# Substitutions in a minibinder for a winged helix protein

The target is a winged helix DNA-binding protein from Candidatus Naiadarchaeales.

Target sequence: MPAKSEKSELEALFFRDKPARLLVHIKKEHRSYASVLSRQINATYAHTKEILDRMHSLGLVTFSKTGRTKYVTLTPVGKDLAEHFEALIFKRMGSK

Starting binder: MSEEEMRELIAYVKELLEKMPDNEGLKLVFESIVEMYKKNPEKGQAIMEAFALMLAMMLEEQQ

Backbone model:
Amino acid sequence: MPAKSEKSELEALFFRDKPARLLVHIKKEHRSYASVLSRQINATYAHTKEILDRMHSLGLVTFSKTGRTKYVTLTPVGKDLAEHFEALIFKRMGSK
Amino acid sequence: MSEEEMRELIAYVKELLEKMPDNEGLKLVFESIVEMYKKNPEKGQAIMEAFALMLAMMLEEQQ
């Protein structure tokens, strides 16, 4: 599997918009935290949270808790959409 | 959703895509969803609706 940073660079080549990149990164992680996601998409924490809240209102993500920490997961339709984005990235990287 | 409503949704998505610079990857995602719709109309429709909403959000970010 390609390194995390290499995959992020390829995502930037195909999907310039932060919401699209965010969707793919949430799909990749078992548990996604806004602070980690903001680094992955090169955005401020506040901007990342704004995007996540909008994705939640659109039915693409849900928020869950582990202790006092919130993490992000995809809804069924959010996962399906993310799979279409992810499949194109893997295809371009020569994934099998 | 009726066939007419899906046709309107597709036209709307195409309109949104034309407003986005460097949209080659997004057009490929759109085509992939259309193929899903042909195989599973209910699932393809749900995914296309989600895609349209996400595109609208992206356009708002460009302001």

All structures and binding effects here are predicted by computer, not measured in a laboratory.

## Central contacts on binder helices 2 and 3

Problem: Binder Met54, on helix 3, rests against target Pro19, Ala20 and Leu23. Is binding predicted to be better or worse after M54F?

Solution: Better. Phe54 keeps those partners and adds target Met55, Leu60, Leu81 and Phe85, probably filling a hydrophobic pocket more completely. This mutant becomes the working design.

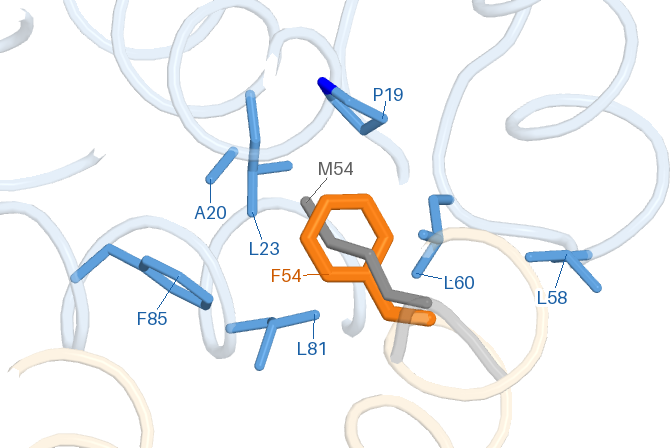
M54F near target Pro19, Leu23 and Phe85, with the old side chain gray, the new one orange and target residues blue. Each close-up shows one of several predicted models, with close polar atoms joined by dashes; only those that persist from model to model count as bonds in the text.

Problem: Binder Ser32, on helix 2, hydrogen-bonds to target His84. Is S32L a predicted upgrade or downgrade?

Solution: A large downgrade, with no reliable bound structure. Leucine cannot make that bond and may be too bulky.

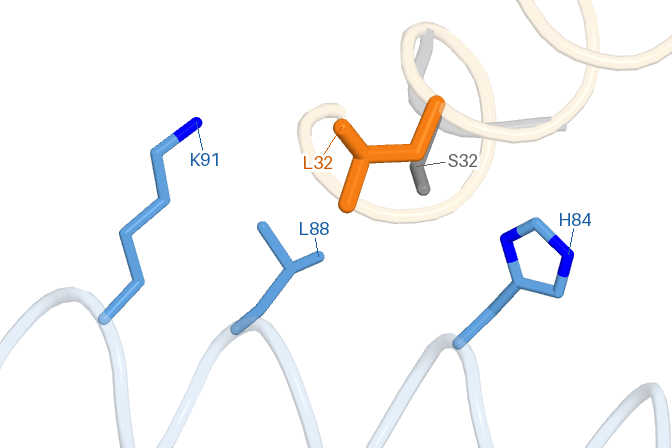
S32L overlaid on the earlier pose, near target His84 and Leu88.

Problem: On helix 3, binder Ala50 grazes target Leu60, Val77 and Leu81, while Met58 meets target Asp17 and Pro19. Could A50K with M58F tighten the predicted hold?

Solution: No, it is far looser, and the binder's placement is uncertain. Lysine may bury a charge among hydrophobic residues, though M58F could also be responsible.

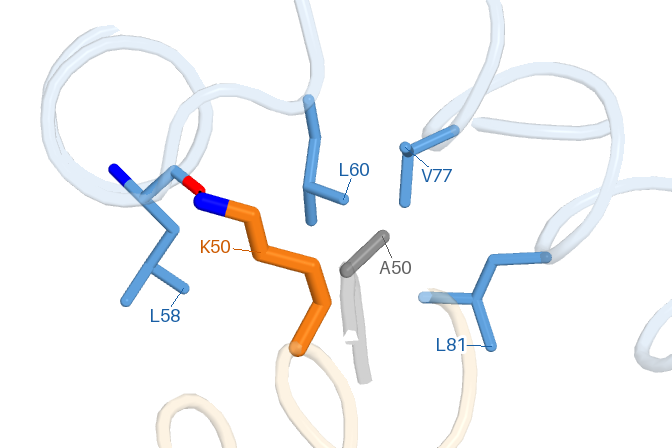
A50K near target Leu60, Val77 and Leu81.

Problem: Binder Met36, on helix 2, brushes target His84, and Ala50 lies beside target Val77. Should binding be better or worse after M36Y with A50F?

Solution: Much worse, in the prediction, and no dependable complex emerges. Either new ring might crowd a space suited to something slimmer.

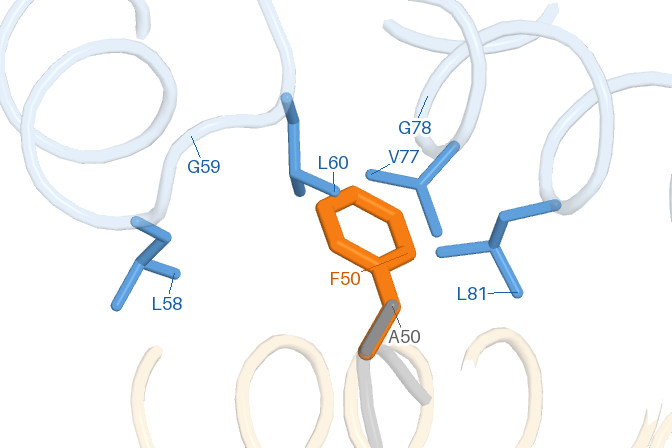
A50F overlaid on the earlier pose, near target Leu60, Val77 and Leu81.

Problem: Binder Val29, on helix 2, touches target Phe15, Phe85 and Leu88. Is V29E an expected upgrade or downgrade?

Solution: A downgrade. Glu29 gains a salt bridge to target Lys91 and a hydrogen bond to His84, but leaves both phenylalanines, and binder Ser32 loses its own bond to His84. The polar gains apparently cannot repay these losses.

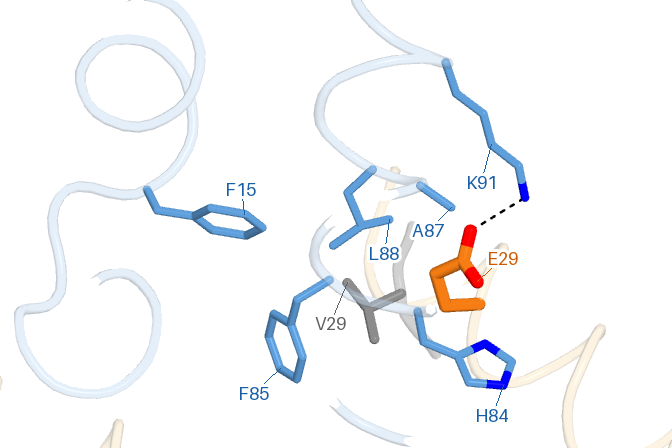
V29E near target His84, Phe85, Leu88 and Lys91.

Problem: Binder Ala50 skims target Leu60, Val77 and Leu81, and Leu53, a turn along, leans on target Leu58. Could A50V with L53F give a tighter modelled hold?

Solution: No, a much looser one, without a trustworthy structure. Three mutants enlarging Ala50 have now fared badly, suggesting little room there, although each carries a second substitution.

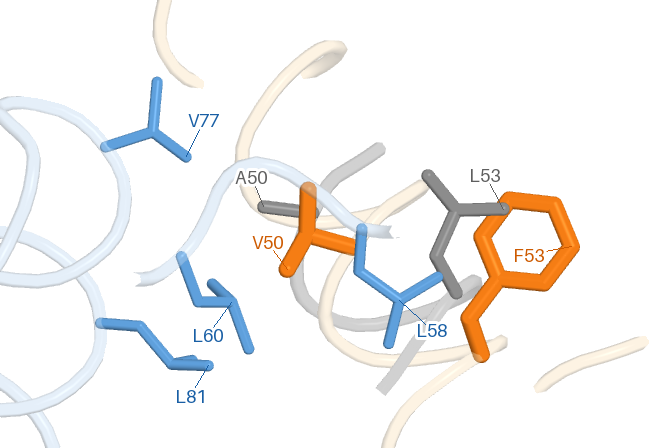
A50V and L53F near target Leu58, Leu60 and Val77.

Problem: Binder Ser32 bonds to target His84, and Phe51, on helix 3, lies against target Leu81 and Phe85. Is predicted binding better or worse after S32A with F51L?

Solution: Far worse, with no clear docking position. Removing the hydroxyl, shrinking the hydrophobic contact or both could explain it.

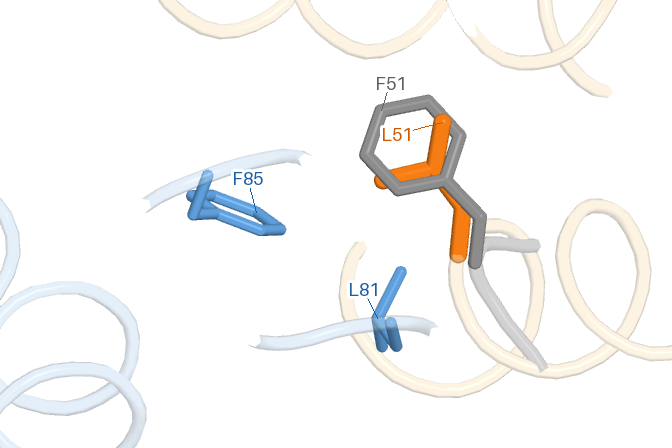
F51L overlaid on the earlier pose, near target Leu81 and Phe85.

Problem: Binder Leu28, on helix 2, contacts target Leu88, and Met58 contacts target Asp17 and Pro19. Is L28N with M58K a predicted upgrade or downgrade?

Solution: A steep downgrade, leaving the complex uncertain. Both substitutions put polar groups where nonpolar ones sit, so either may spoil the packing.

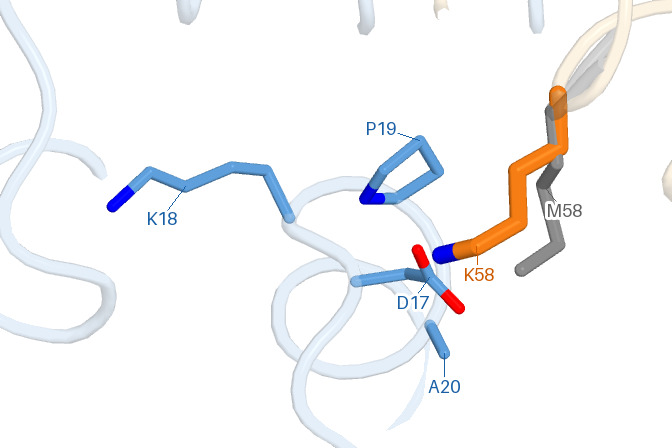
M58K overlaid on the earlier pose, near target Asp17, Lys18 and Pro19.

## The borders of the interface

Problem: Binder Gly25, on helix 2, only skirts target Phe14, Phe15 and Leu88, and Met36 brushes target His84. Could G25A with M36E tighten the computed hold?

Solution: Yes. Ala25 settles against target Phe14 and Glu36 against His84, while binder Met58 gains target Ala20. Alanine may also steady the helix, but the two effects cannot be separated. Both substitutions enter the working design.

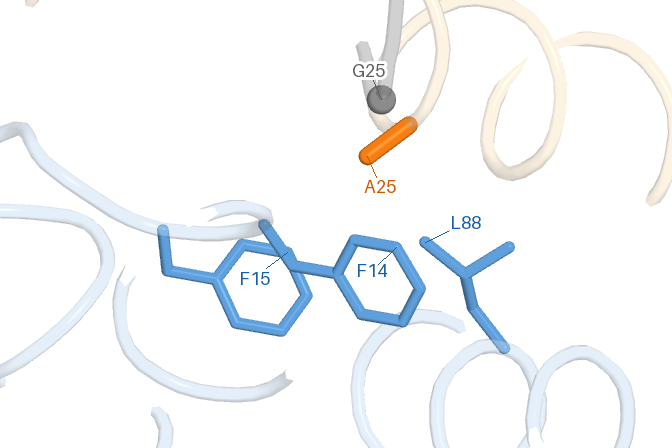
G25A near target Phe14, Phe15 and Leu88.

Problem: Binder Val29 touches target Phe85 and Leu88, and Met57, on helix 3, touches target Pro19, Arg54, Met55 and Leu58. Is expected binding better or worse after V29M with M57W?

Solution: Much worse, with no credible bound arrangement. Both replacements are hydrophobic but larger, so one or both may overfill their sites.

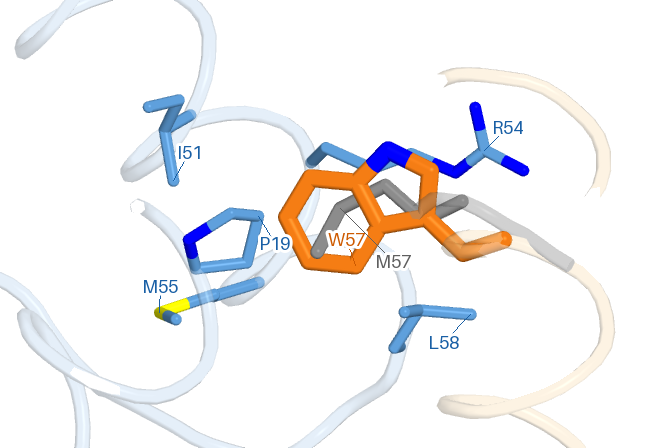
M57W near target Pro19, Arg54, Met55 and Leu58.

Problem: Binder Glu61, late in helix 3, contacts target Pro19 and Ile51, hydrogen-bonds to His47 and pairs with Arg54. Is E61R a predicted upgrade or downgrade?

Solution: Neither; a sideways move, and it is not kept. Arg61 retains the bond to target His47 and forms a salt bridge with Glu50 instead. Nearby target charges of both signs may explain this tolerance.

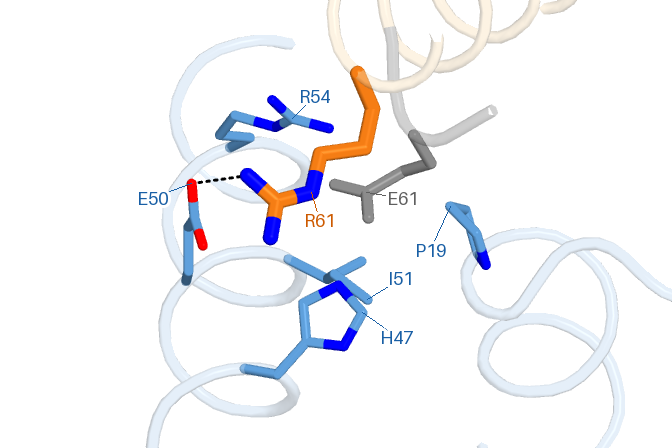
E61R near target His47, Glu50 and Arg54.

## The target pocket and the area around Pro19

Problem: Binder Phe54 sits among target Pro19, Ala20, Leu23, Met55, Leu60, Leu81 and Phe85. Could F54W tighten the predicted hold?

Solution: No, it loosens greatly. Trp54 reaches target Asp17 but loses Pro19, Leu23, Met55 and Leu60. The double ring seems too large to seat properly.

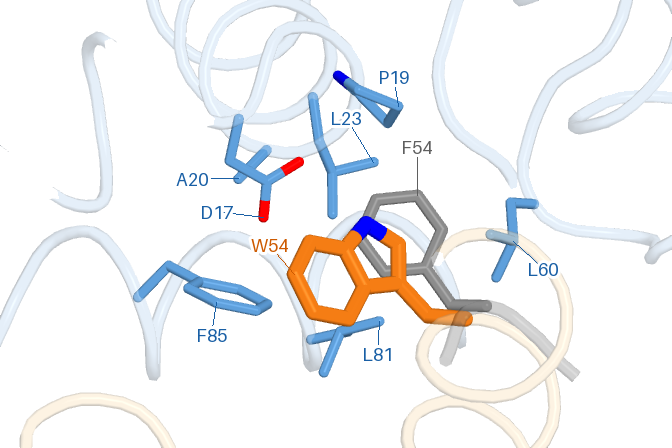
F54W near target Asp17, Ala20, Leu81 and Phe85.

Problem: Binder Phe54 has wholly nonpolar neighbors, including target Leu23 and Leu60. Is modelled binding better or worse after F54Y?

Solution: Far worse. Tyr54 hydrogen-bonds to the backbone of target Ala20 but loses Leu23, Met55, Leu60 and Leu81. Satisfying the hydroxyl probably draws the ring away from the pocket's hydrophobic walls.

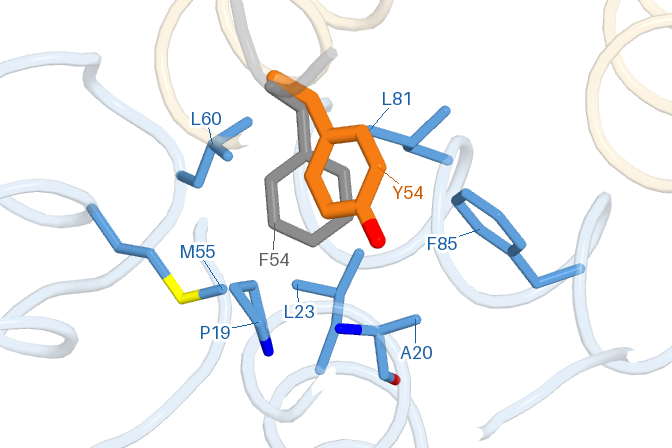
F54Y near target Pro19, Ala20 and Phe85.

Problem: Binder Phe54 spans the pocket from target Pro19 to Phe85. Is F54L an expected upgrade or downgrade?

Solution: Neither, and Phe54 stays. Leu54 touches only target Pro19, Leu60 and Phe85, so contacts alone do not explain the tie. A compact nonpolar shape may matter more than aromaticity.

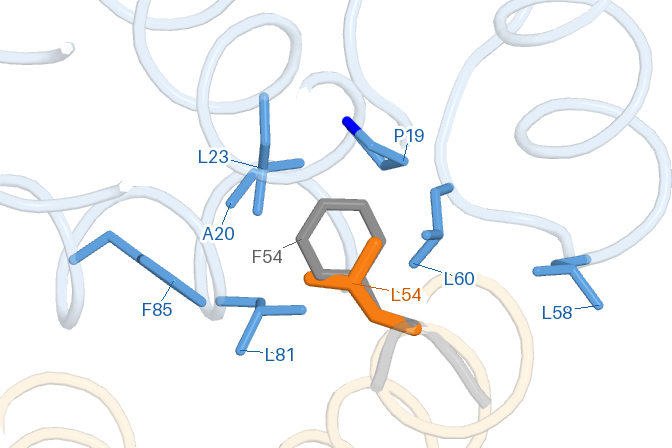
F54L near target Pro19, Leu60 and Phe85.

Problem: Binder Glu61 bonds to target His47 and pairs with Arg54. Could E61Q give a tighter predicted hold?

Solution: No, the hold stays similar, and Glu61 remains. Gln61 keeps only the bond to target His47, which all three residues tried here share. The salt bridge appears dispensable.

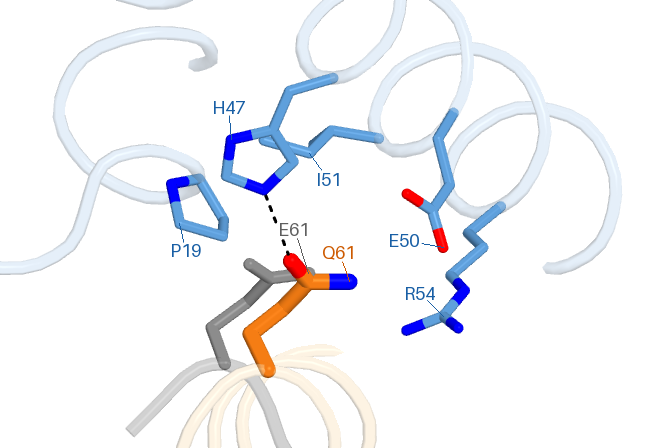
E61Q near target His47 and Arg54.

Problem: Binder Ala46, on helix 3, grazes target Val77, and Met58 covers target Asp17, Pro19 and Ala20. Is computed binding better or worse after A46I with M58E?

Solution: Much worse. Ile46 meets target Val77 and Glu58 bonds to the Ala20 backbone, but its negative charge sits close to Asp17. Binder Phe54 also loses target Leu23 and Met55. Repulsion is plausible, though Ile46 may contribute.

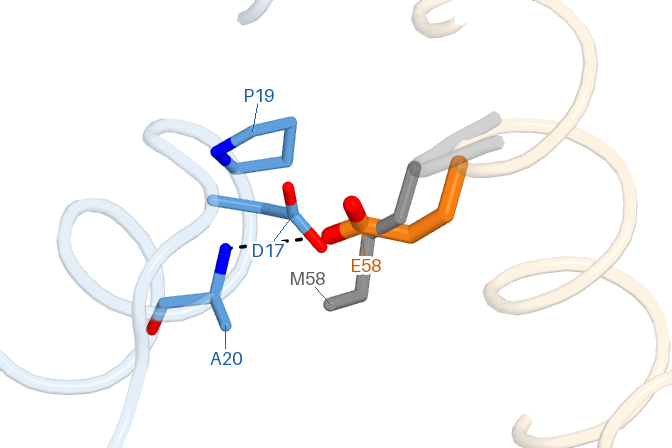
M58E near target Asp17, Pro19 and Ala20.

## The flanks of the binder's core

Problem: Binder Leu28 rests on target Leu88. Is L28F a predicted upgrade or downgrade?

Solution: Neither, so Leu28 is retained. Phe28 meets the same target residue, and its extra bulk apparently finds no further partner.

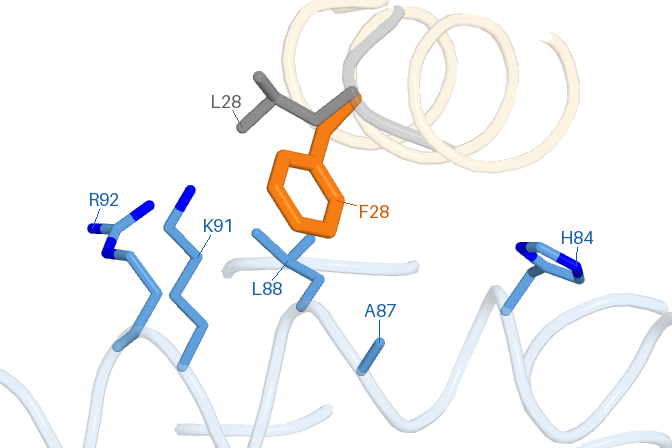
L28F near target Leu88 and Lys91.

Problem: Binder Leu26, on helix 2, touches target Phe85, and Ile47, on helix 3, touches target Asp80, Leu81 and His84. Could L26Y with I47T tighten the modelled hold?

Solution: Yes. Tyr26 adds target Phe14, Asp17 and Ala20, hydrogen-bonding to Asp17. Thr47 gives up target His84, which now bonds to binder Glu36. The tyrosine's broad reach could explain the gain, but neither substitution is tested alone. Both join the working design.

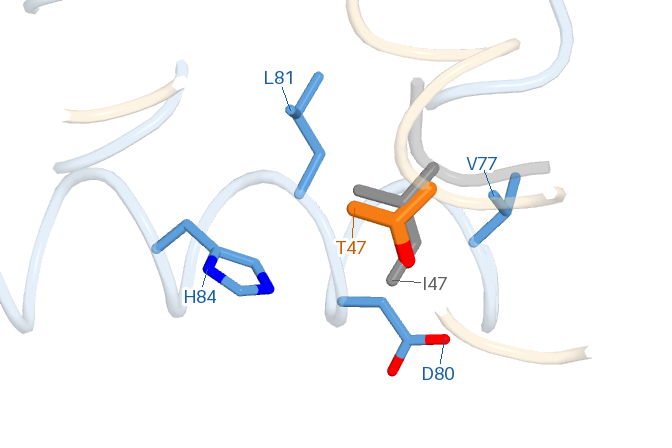
I47T near target Asp80, Leu81 and His84.

Problem: Binder Lys14, on helix 1, has no lasting target contact, and Leu53 leans on target Leu58. Is predicted binding better or worse after K14E with L53G?

Solution: Neither; it is similar, and the working design is unchanged. Glu14 still has no steady partner and Gly53 hardly reaches target Leu58, suggesting that this contact contributes little.

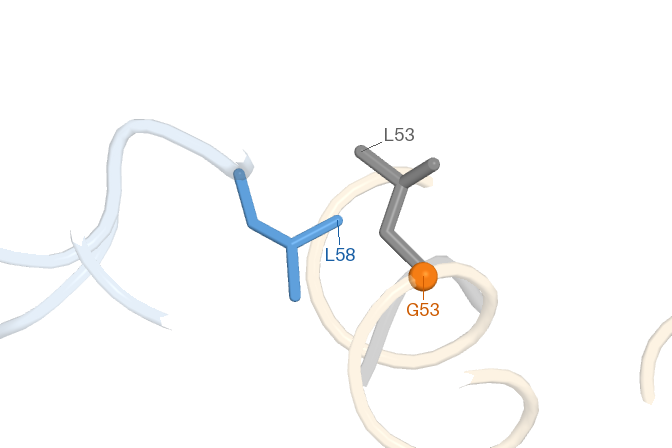
L53G beside target Leu58.

## What the target asks of a binder

The best design carries G25A, L26Y, M36E, I47T and M54F. It is predicted to bind far better than the starting binder, with a confidently modelled interface.

Final binder: MSEEEMRELIAYVKELLEKMPDNEAYKLVFESIVEEYKKNPEKGQATMEAFALFLAMMLEEQQ

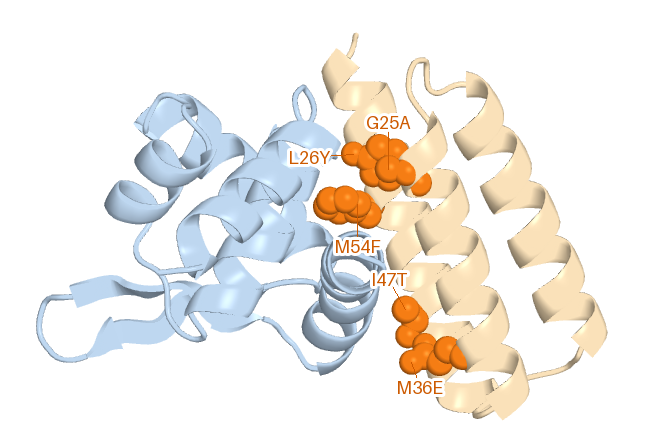
The final complex, with the target pale blue, the binder pale orange and side chains that differ from the start as orange spheres.

The predictions favor a hydrophobic core of closely matched size. Binder position 54 takes phenylalanine or leucine in the pocket lined by target Pro19, Leu60 and Phe85, but not tryptophan or tyrosine. Binder Val29 and Phe51 also cover target Phe85, and a charge at 29 is disfavored. Keeping binder Phe51, Met57, Met58 and the small Ala50 looks prudent, although that evidence comes from double mutants.

Around the core, the predictions favor binder Ser32 and Glu36 bonding to target His84, Ala25 near target Phe14, and Tyr26 reaching target Asp17, alongside Thr47. Binder Lys43 and Glu60 form salt bridges with target Asp80 and Arg54, though neither is tested. Position 28 accepts leucine or phenylalanine, position 61 accepts several long polar side chains, and position 53 seems able to shrink. The things to avoid are bulk at 32, probably a negative charge beside target Asp17, and new polar bonds bought at the expense of core packing.